# Reshaping a nanobody's interface with a DUF4280 protein

The target is a DUF4280 domain-containing protein: MGVLIQPEDGGTFEYIKDGATMICDKGSAPCQIKATKKVLTHNGVYSCSTIDKNPIVNTIDFAVCSITQKPCKGCISLLEWVDFKKDVFIEGKNALIDKTFINCAMGGKVQFLNSGQ

The starting binder is a nanobody: QVQLQESGGGLVQAGGSLRLSCAASGRTSSLKVMGWFRQAPGKEREFVAAIALKYGLAKYVDSVKGRFTISRDNSKNTVYLEMNSLKPEDTAVYYCGASEGAFIGPRAVDRMEYWGQGTQVTVSS

The predicted pose of the binder on its target:
């Protein structure tokens, strides 16, 4: 049989690419994610996956956190990605899409503003 | 629940300007993105511009870059579309959309959770 399409409403989505803009609802500035895996999309840009949650490697930093009143990079603790593409893999890790988000243990919700295009 | 009300549409000659407004009311505190979309007769609704309400970061479709400006006034829960150098091709019904999701890319049309009724913009030559 083939891979089953997830029972979404059949809507379209965008895959998250290197350089996509992220925000944290408790942060003071957005940032641009840097993909860990060097797997090119058909447009020559690296794709992001569920491995991309290391603040240092993936350049995730939202400046001042309104919860701690301290720099984000001194307190950020990303949990697990939610609503990633469950049937698409980039070197064994699920691909991220526009609706994918990740929570910070400090209480912030991290989302994408754009897909890096 | 969120309600969106557009205003500011009308008839204008090519080269002219219009300013659209979209006021959000109801449970607006969770909204993260508002945007403008347009639908010409016989065509699908297409992305024009969107703005991240917290940061003021904006994205535009290429055909309106340099002519249209999206802005927001968070104290009024309102976004604006300043449309300059209007062309007959800009003729459409303009819809305001809003979302609790953060995405402002071109596929934001598929992520909007709330829609206004639309306002007609007609650009004559």
């Amino acid at each position: 049989m083939g891979v089953l399409i997830q029972p979404e409403d059949g809507g379209t989505f965008e895959y998250i690419k290197d350089g996509a803009t992220m925000i944290c609802d408790k942060g003071s500035a957005p940032c641009q994610i840097k993909a860990t895996k060097k797997v090119l999309t058909h447009n020559g840009v690296y794709s992001c996956s569920t491995i991309d949650k290391n603040p240092i490697v993936n350049t995730i930093d939202f400046a001042v956190c309104s919860i701690t009143q301290k720099p984000c990079k001194g307190c950020i603790s990303l949990l697990e990605w939610v609503d990633f593409k469950k049937d698409v893999f980039i070197e064994g890790k699920n691909a991220l899409i526009d609706k994918t988000f990740i929570n910070c243990a400090m209480g912030g919700k991290v989302q994408f503003l754009n897909s890096g295009q | 629940q969120v309600q969106l009300q557009e205003s500011g549409g009308g008839l204008v000659q090519a080269g002219g300007s219009l300013r659209l407004s979209c006021a959000a009311s109801g449970r607006t505190s969770s909204l993260k993105v508002m945007g403008w979309f347009r639908q010409a007769p016989g065509k699908e609704r297409e992305f024009v511009a969107a703005i991240a309400l917290k940061y003021g970061l904006a994205k535009y479709v290429d055909s309106v870059k340099g002519r249209f400006t999206i802005s927001r006034d968070n104290s009024k829960n309102t976004v604006y579309l300043e449309m300059n150098s209007l062309k007959p091709e800009d003729t459409a019904v303009y819809y305001c959309g809003a979302s609790e999701g953060a995405f402002i890319g071109p596929r934001a049309v598929d992520r909007m959770e709330y829609w206004g009724q639309g306002t007609q913009v007609t650009v004559s030559s």

Numbering is sequential along each chain, without an antibody scheme. All structures and binding outcomes here are computed predictions, not measurements.

The nanobody's CDR2 loop lies against the target's Ile23 to Pro30 stretch. CDR3 runs along target Gln111 to Leu113 and reaches the target loops bearing Thr12, Phe13, Glu14 and Asp98. Each mutant is built from, and compared with, the parent: the best design so far.

## CDR2 and the middle of CDR3

The predicted effect of Y55L with A102L on binding is neutral. Leu55 loses tyrosine's hydrogen bonds to the target backbone at Cys24 and Gly27, while Leu102 extends alanine's packing to target Phe112 and Leu113. Loss and gain may cancel, and the parent stays.

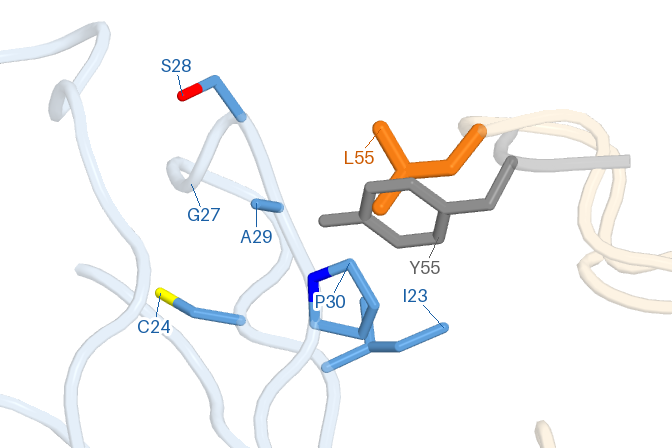
Y55L beside target Ile23, Cys24 and Gly27 to Pro30, with the old side chain gray, the new orange and the target blue. The close-ups each come from a single predicted structure, whose polar contacts are dashed; the description keeps to bonds found in a majority of the models.

G105H yields a looser predicted binder. Gly105 only grazes target Glu14 and Leu113, yet the histidine mutant cannot be placed reliably. This spot may need glycine's small size or backbone freedom.

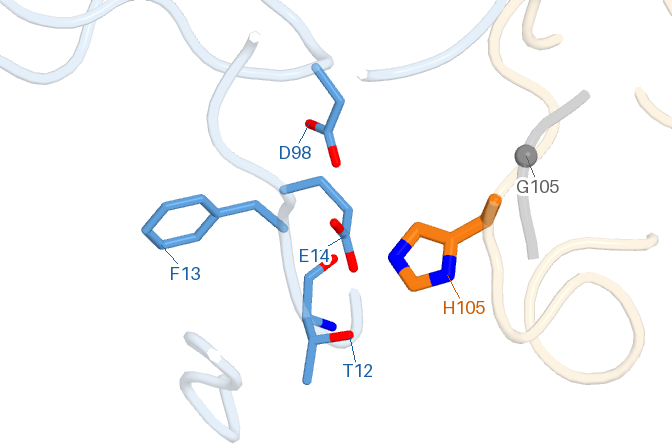
G105H near target Thr12 to Glu14 and Asp98.

A102L with G105Q is computed to be unfavorable, and its binding geometry is uncertain. Since A102L is tolerated alongside Y55L, suspicion falls on replacing the glycine.

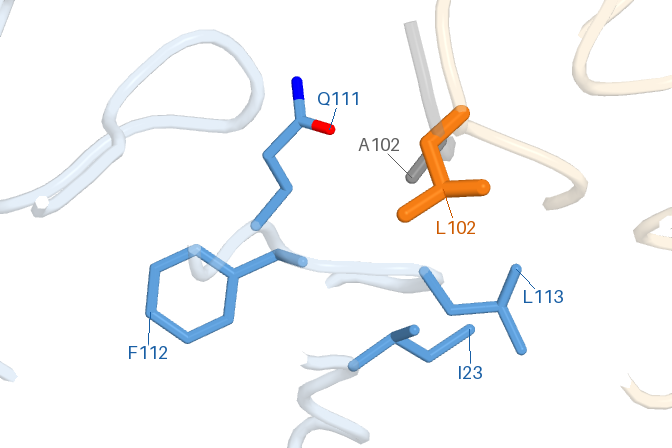
A102L beside target Ile23 and Gln111 to Leu113.

The modelled effect of D110S is neutral. Asp110 scarcely meets target Thr12, whereas serine hydrogen-bonds to its backbone. Such a bond may merely replace one to water, and the change is not kept.

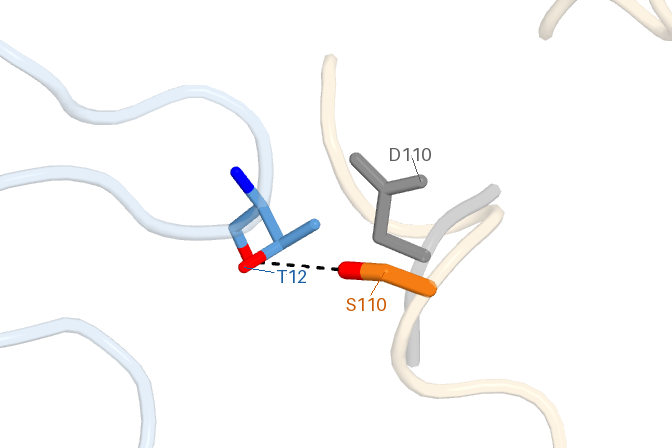
D110S beside target Thr12.

A102G with F103H is expected to yield a much looser binder. The pair removes a methyl group resting on target Ile23 and Gln111, and makes the ring against target Glu14, Asp98 and Leu113 smaller and more polar. Lost packing is plausible, but no dependable structure confirms it.

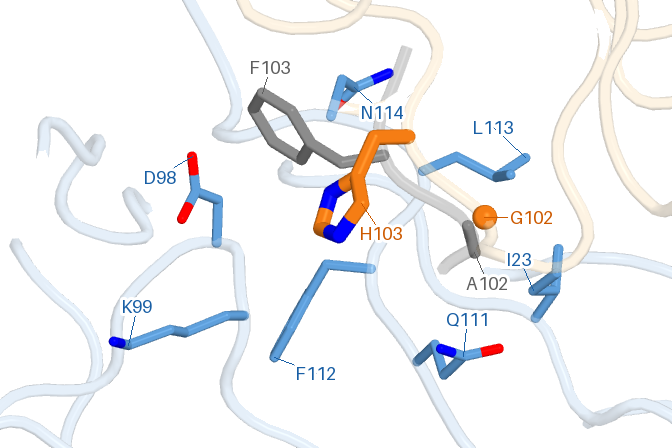
A102G and F103H amid target Ile23, Asp98 and Gln111 to Asn114.

Y55L with D110V is predicted to be unfavorable. It removes tyrosine's hydrogen-bonding group and puts a nonpolar side chain near target Thr12. The complex is too uncertain to show which matters.

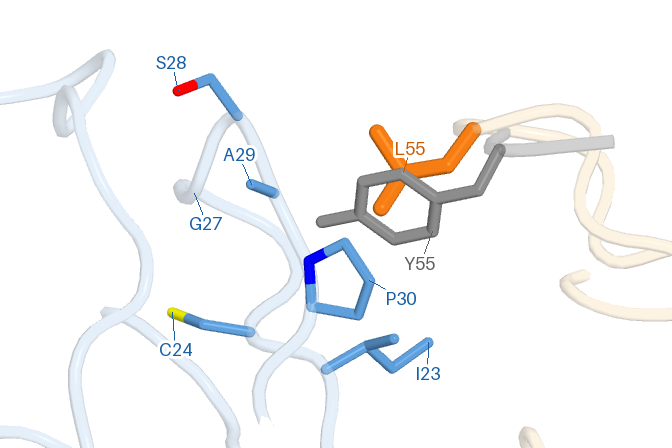
Y55L near target Ile23, Cys24 and Gly27 to Pro30.

## Around target Glu14, Ile23 and Leu113

The predicted effect of F103Y with R107Y is a large improvement. Tyr103 still lies against target Glu14 and Asp98, and adds a hydrogen bond to Glu14, whose carboxylate suits a hydroxyl donor. Where Arg107 contacts Glu14, Tyr107 spreads across target Thr12, Phe13 and Glu14. Either or both could supply the gain, and this mutant becomes the parent.

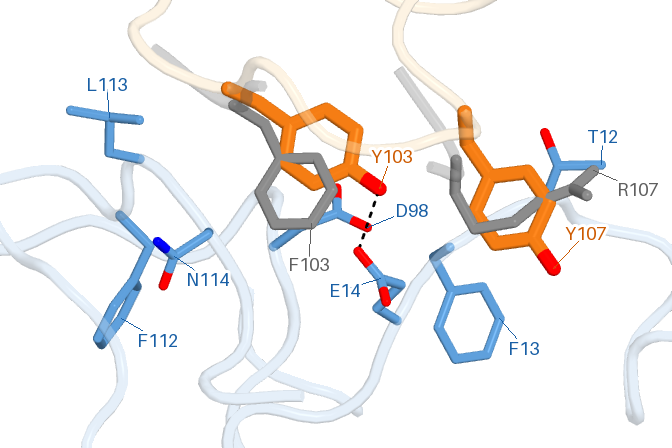
F103Y and R107Y with target Thr12 to Glu14, Asp98 and Leu113.

A102G with I104V yields a looser modelled binder. Val104 preserves isoleucine's packing and backbone hydrogen bond with target Leu113, but Gly102 hardly reaches target Ile23 and Gln111. The missing alanine methyl is the likelier cause.

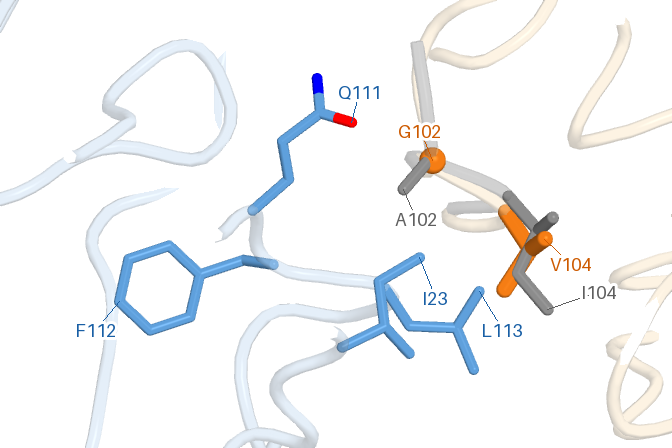
A102G and I104V beside target Ile23 and Gln111 to Leu113.

Y55W with L57I is favorable for predicted binding. Tryptophan, like tyrosine, rests on target Ile23 and Pro30, a nonpolar surface suited to a broad ring. Ile57 settles against target Leu113, which the parent's leucine only brushes. Better hydrophobic fit may explain the result, and both changes are carried forward.

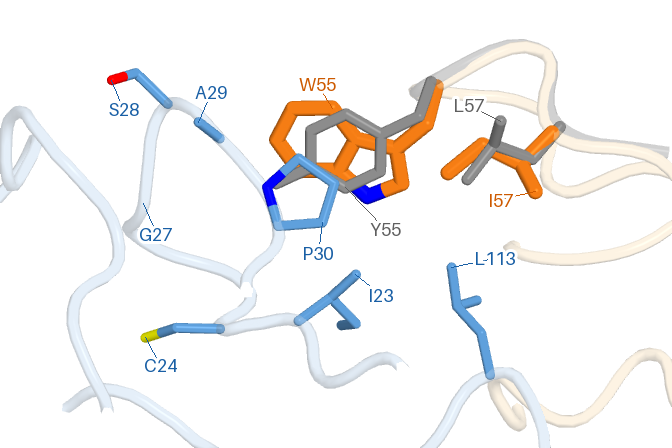
Y55W and L57I with target Ile23, Pro30 and Leu113.

## CDR3 along the target's acidic loops

The computed effect of Y103K with G105D is a large reduction in binding, with no trustworthy placement. Lysine might seem a match for acidic target Glu14 and Asp98, but it sacrifices the ring lying against them. Aspartate meanwhile introduces negative charge near Glu14.

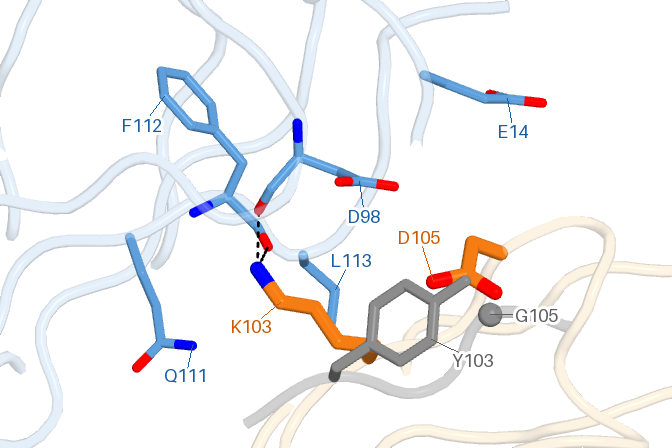
Y103K and G105D near target Glu14, Asp98 and Leu113.

G105D alone yields a looser predicted binder. Unlike glycine, aspartate touches target Asn114 and hydrogen-bonds to Ser115, but it sits near the like charge of target Glu14, and binder Pro106 loses contact with that residue. Extra hydrogen bonds apparently do not repay the disturbance. The milder loss suggests that Y103K adds its own harm in the previous mutant.

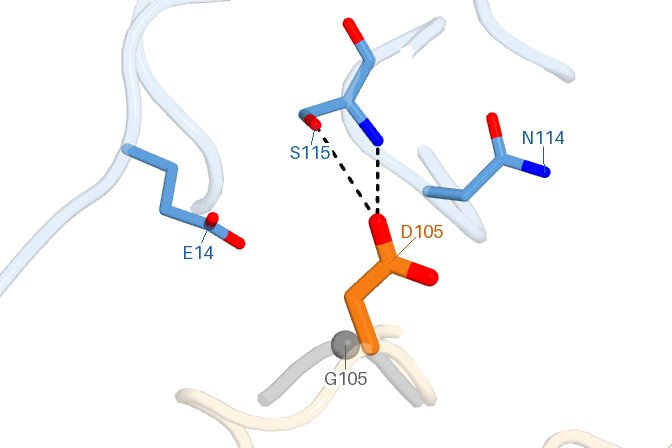
G105D with target Glu14, Asn114 and Ser115.

Y107N is modelled as unfavorable. Asparagine keeps contact with target Thr12 and Phe13 and gains a hydrogen bond to the latter's backbone, but no longer covers Glu14. The ring's broad surface seems worth more than that bond.

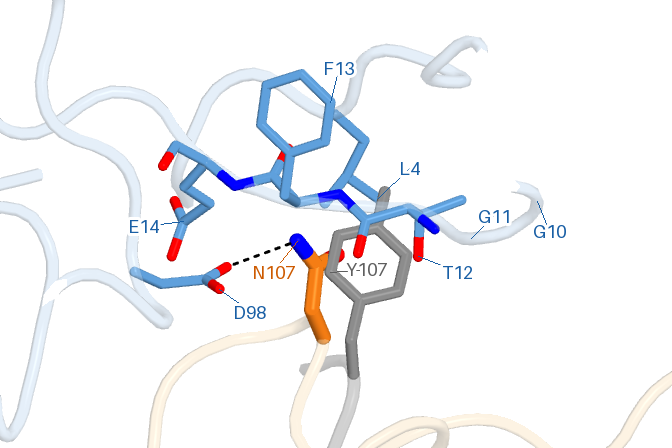
Y107N beside target Gly10 to Glu14.

The expected effect of I104R with Y107F is a large reduction in binding, and the geometry is unresolved. Phenylalanine keeps the ring, losing only the hydroxyl, whereas arginine brings charge to a nonpolar contact with target Leu113. I104R is the stronger suspect, though it is not tested alone.

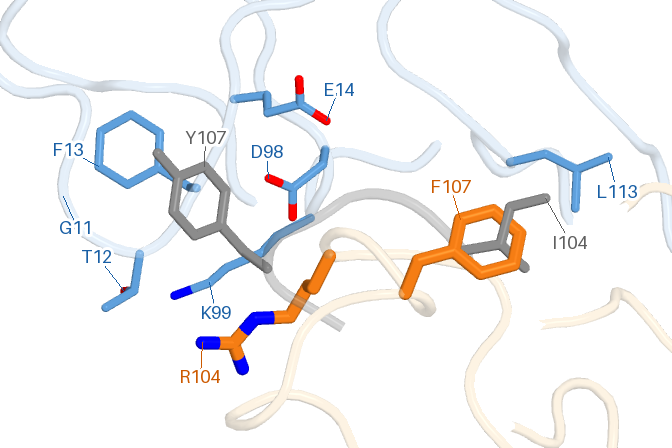
I104R and Y107F, overlaid on the parent's pose, near target Thr12 to Glu14, Asp98 and Leu113.

A102Q with Y107R yields a much looser predicted binder. Arg107 retains tyrosine's contacts with target Thr12 to Glu14 and adds hydrogen bonds. Gln102 loses alanine's packing against target Gln111, and binder Lys54 loses its bond to target Gly27. Glutamine may fit poorly, but losing the ring could also contribute.

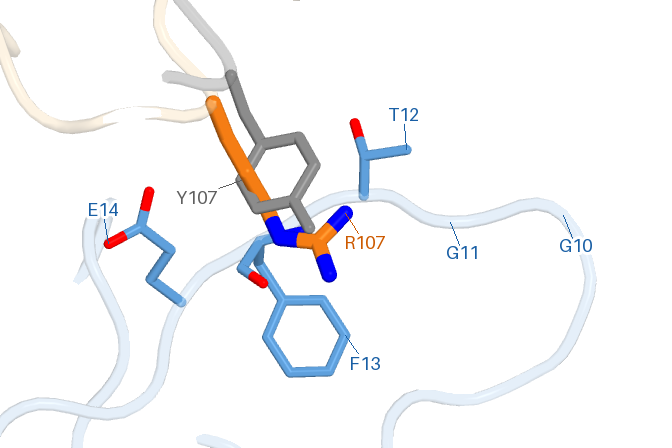
Y107R beside target Gly10 to Glu14.

## CDR1 and CDR3 around target Gln111

K32Q with Y103F is computed to be unfavorable. Gln32 hydrogen-bonds to target Gln111, which lysine hardly reaches. Phe103 touches more of the target than tyrosine but cannot hydrogen-bond to target Glu14. This hints that the hydroxyl matters, without isolating it.

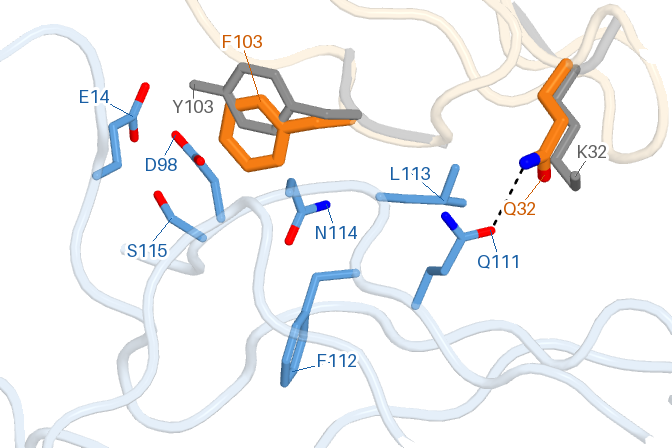
K32Q and Y103F with target Glu14, Asp98 and Gln111 to Ser115.

The predicted effect of K32I is an improvement. Like lysine, isoleucine only skims target Asp25 and Gln111, so its own contacts do not explain the gain. Hydrogen bonds appear nearby, from binder Lys54 to the target backbone at Asp25, and from the backbones of binder Glu100 and Ala102 to target Gln111. Isoleucine may help those loops settle. This mutant becomes the parent.

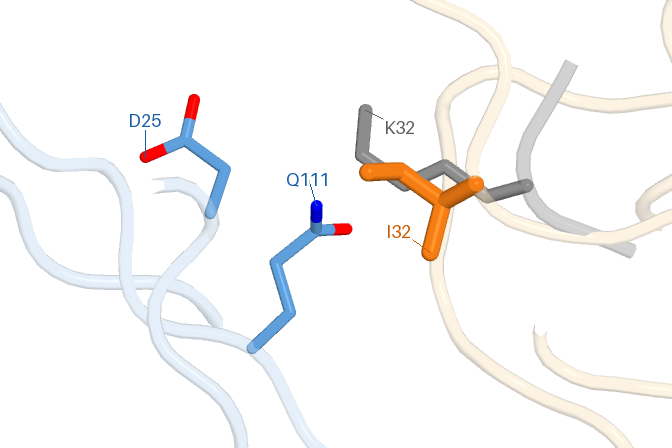
K32I near target Asp25 and Gln111.

A102E with R111F is expected to yield a much looser binder, with no reliable pose. Glutamate puts bulk and charge where alanine meets target Ile23. Phenylalanine can make neither binder Arg111's salt bridge to target Asp98 nor its hydrogen bond to the backbone of target Thr12. Either change could be costly.

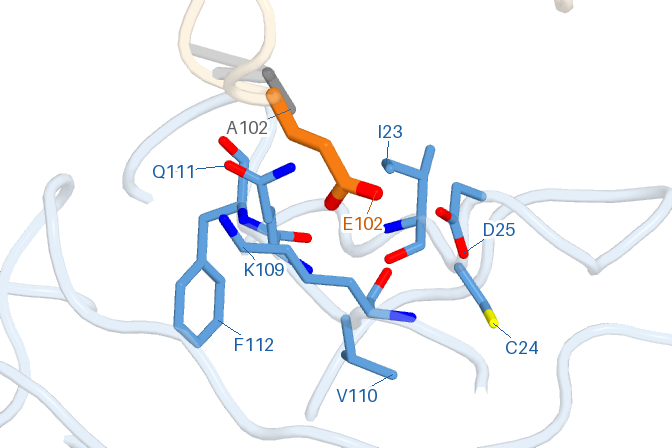
A102E, overlaid on the parent's pose, near target Ile23, Asp25 and Gln111.

E100I with I104M is neutral for predicted binding. Position 100 keeps its hydrogen bond to target Gln111, and position 104 its bond and packing with target Leu113. Both bonds use the binder's backbone, which probably explains the tolerance. The parent stays.

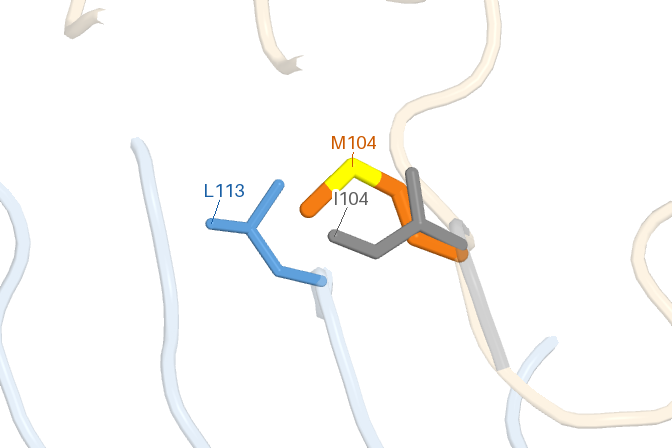
I104M beside target Leu113.

## The whole interface

The best design carries K32I, Y55W, L57I, F103Y and R107Y. Its interface is confidently modelled, and its predicted binding is far better than the starting nanobody's.

Its sequence is: QVQLQESGGGLVQAGGSLRLSCAASGRTSSLIVMGWFRQAPGKEREFVAAIALKWGIAKYVDSVKGRFTISRDNSKNTVYLEMNSLKPEDTAVYYCGASEGAYIGPYAVDRMEYWGQGTQVTVSS

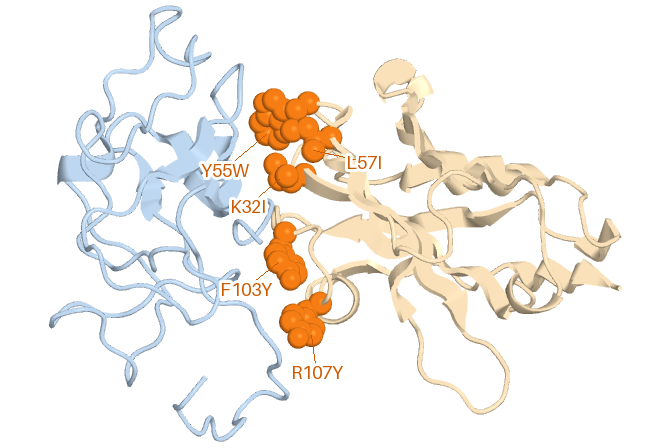
The final complex, with the target pale blue, the binder pale orange and the changed side chains as orange spheres.

The predictions favor a binder that covers target Glu14 and its neighbors with aromatic rings: Tyr103, which also donates a hydrogen bond, and Tyr107. In CDR2 they favor Trp55 together with Ile57 over nonpolar target Ile23, Pro30 and Leu113. In CDR1, isoleucine is preferred to lysine at 32, apparently indirectly.

They also support keeping the binder's glycine at 105, alanine at 102, and a nonpolar residue such as isoleucine or methionine at 104, whose backbone pairs with target Leu113. Binder Lys54 and Arg111 supply polar contacts, though neither is tested alone.

The changes to avoid, by these predictions, are adding a side chain at binder position 105 and giving up the ring at 107. Paired changes also warn, less directly, against removing tyrosine at 103, placing glycine or a long polar residue at 102, and introducing charge at 104. An added hydrogen bond does not by itself ensure better predicted binding, especially when it costs existing packing.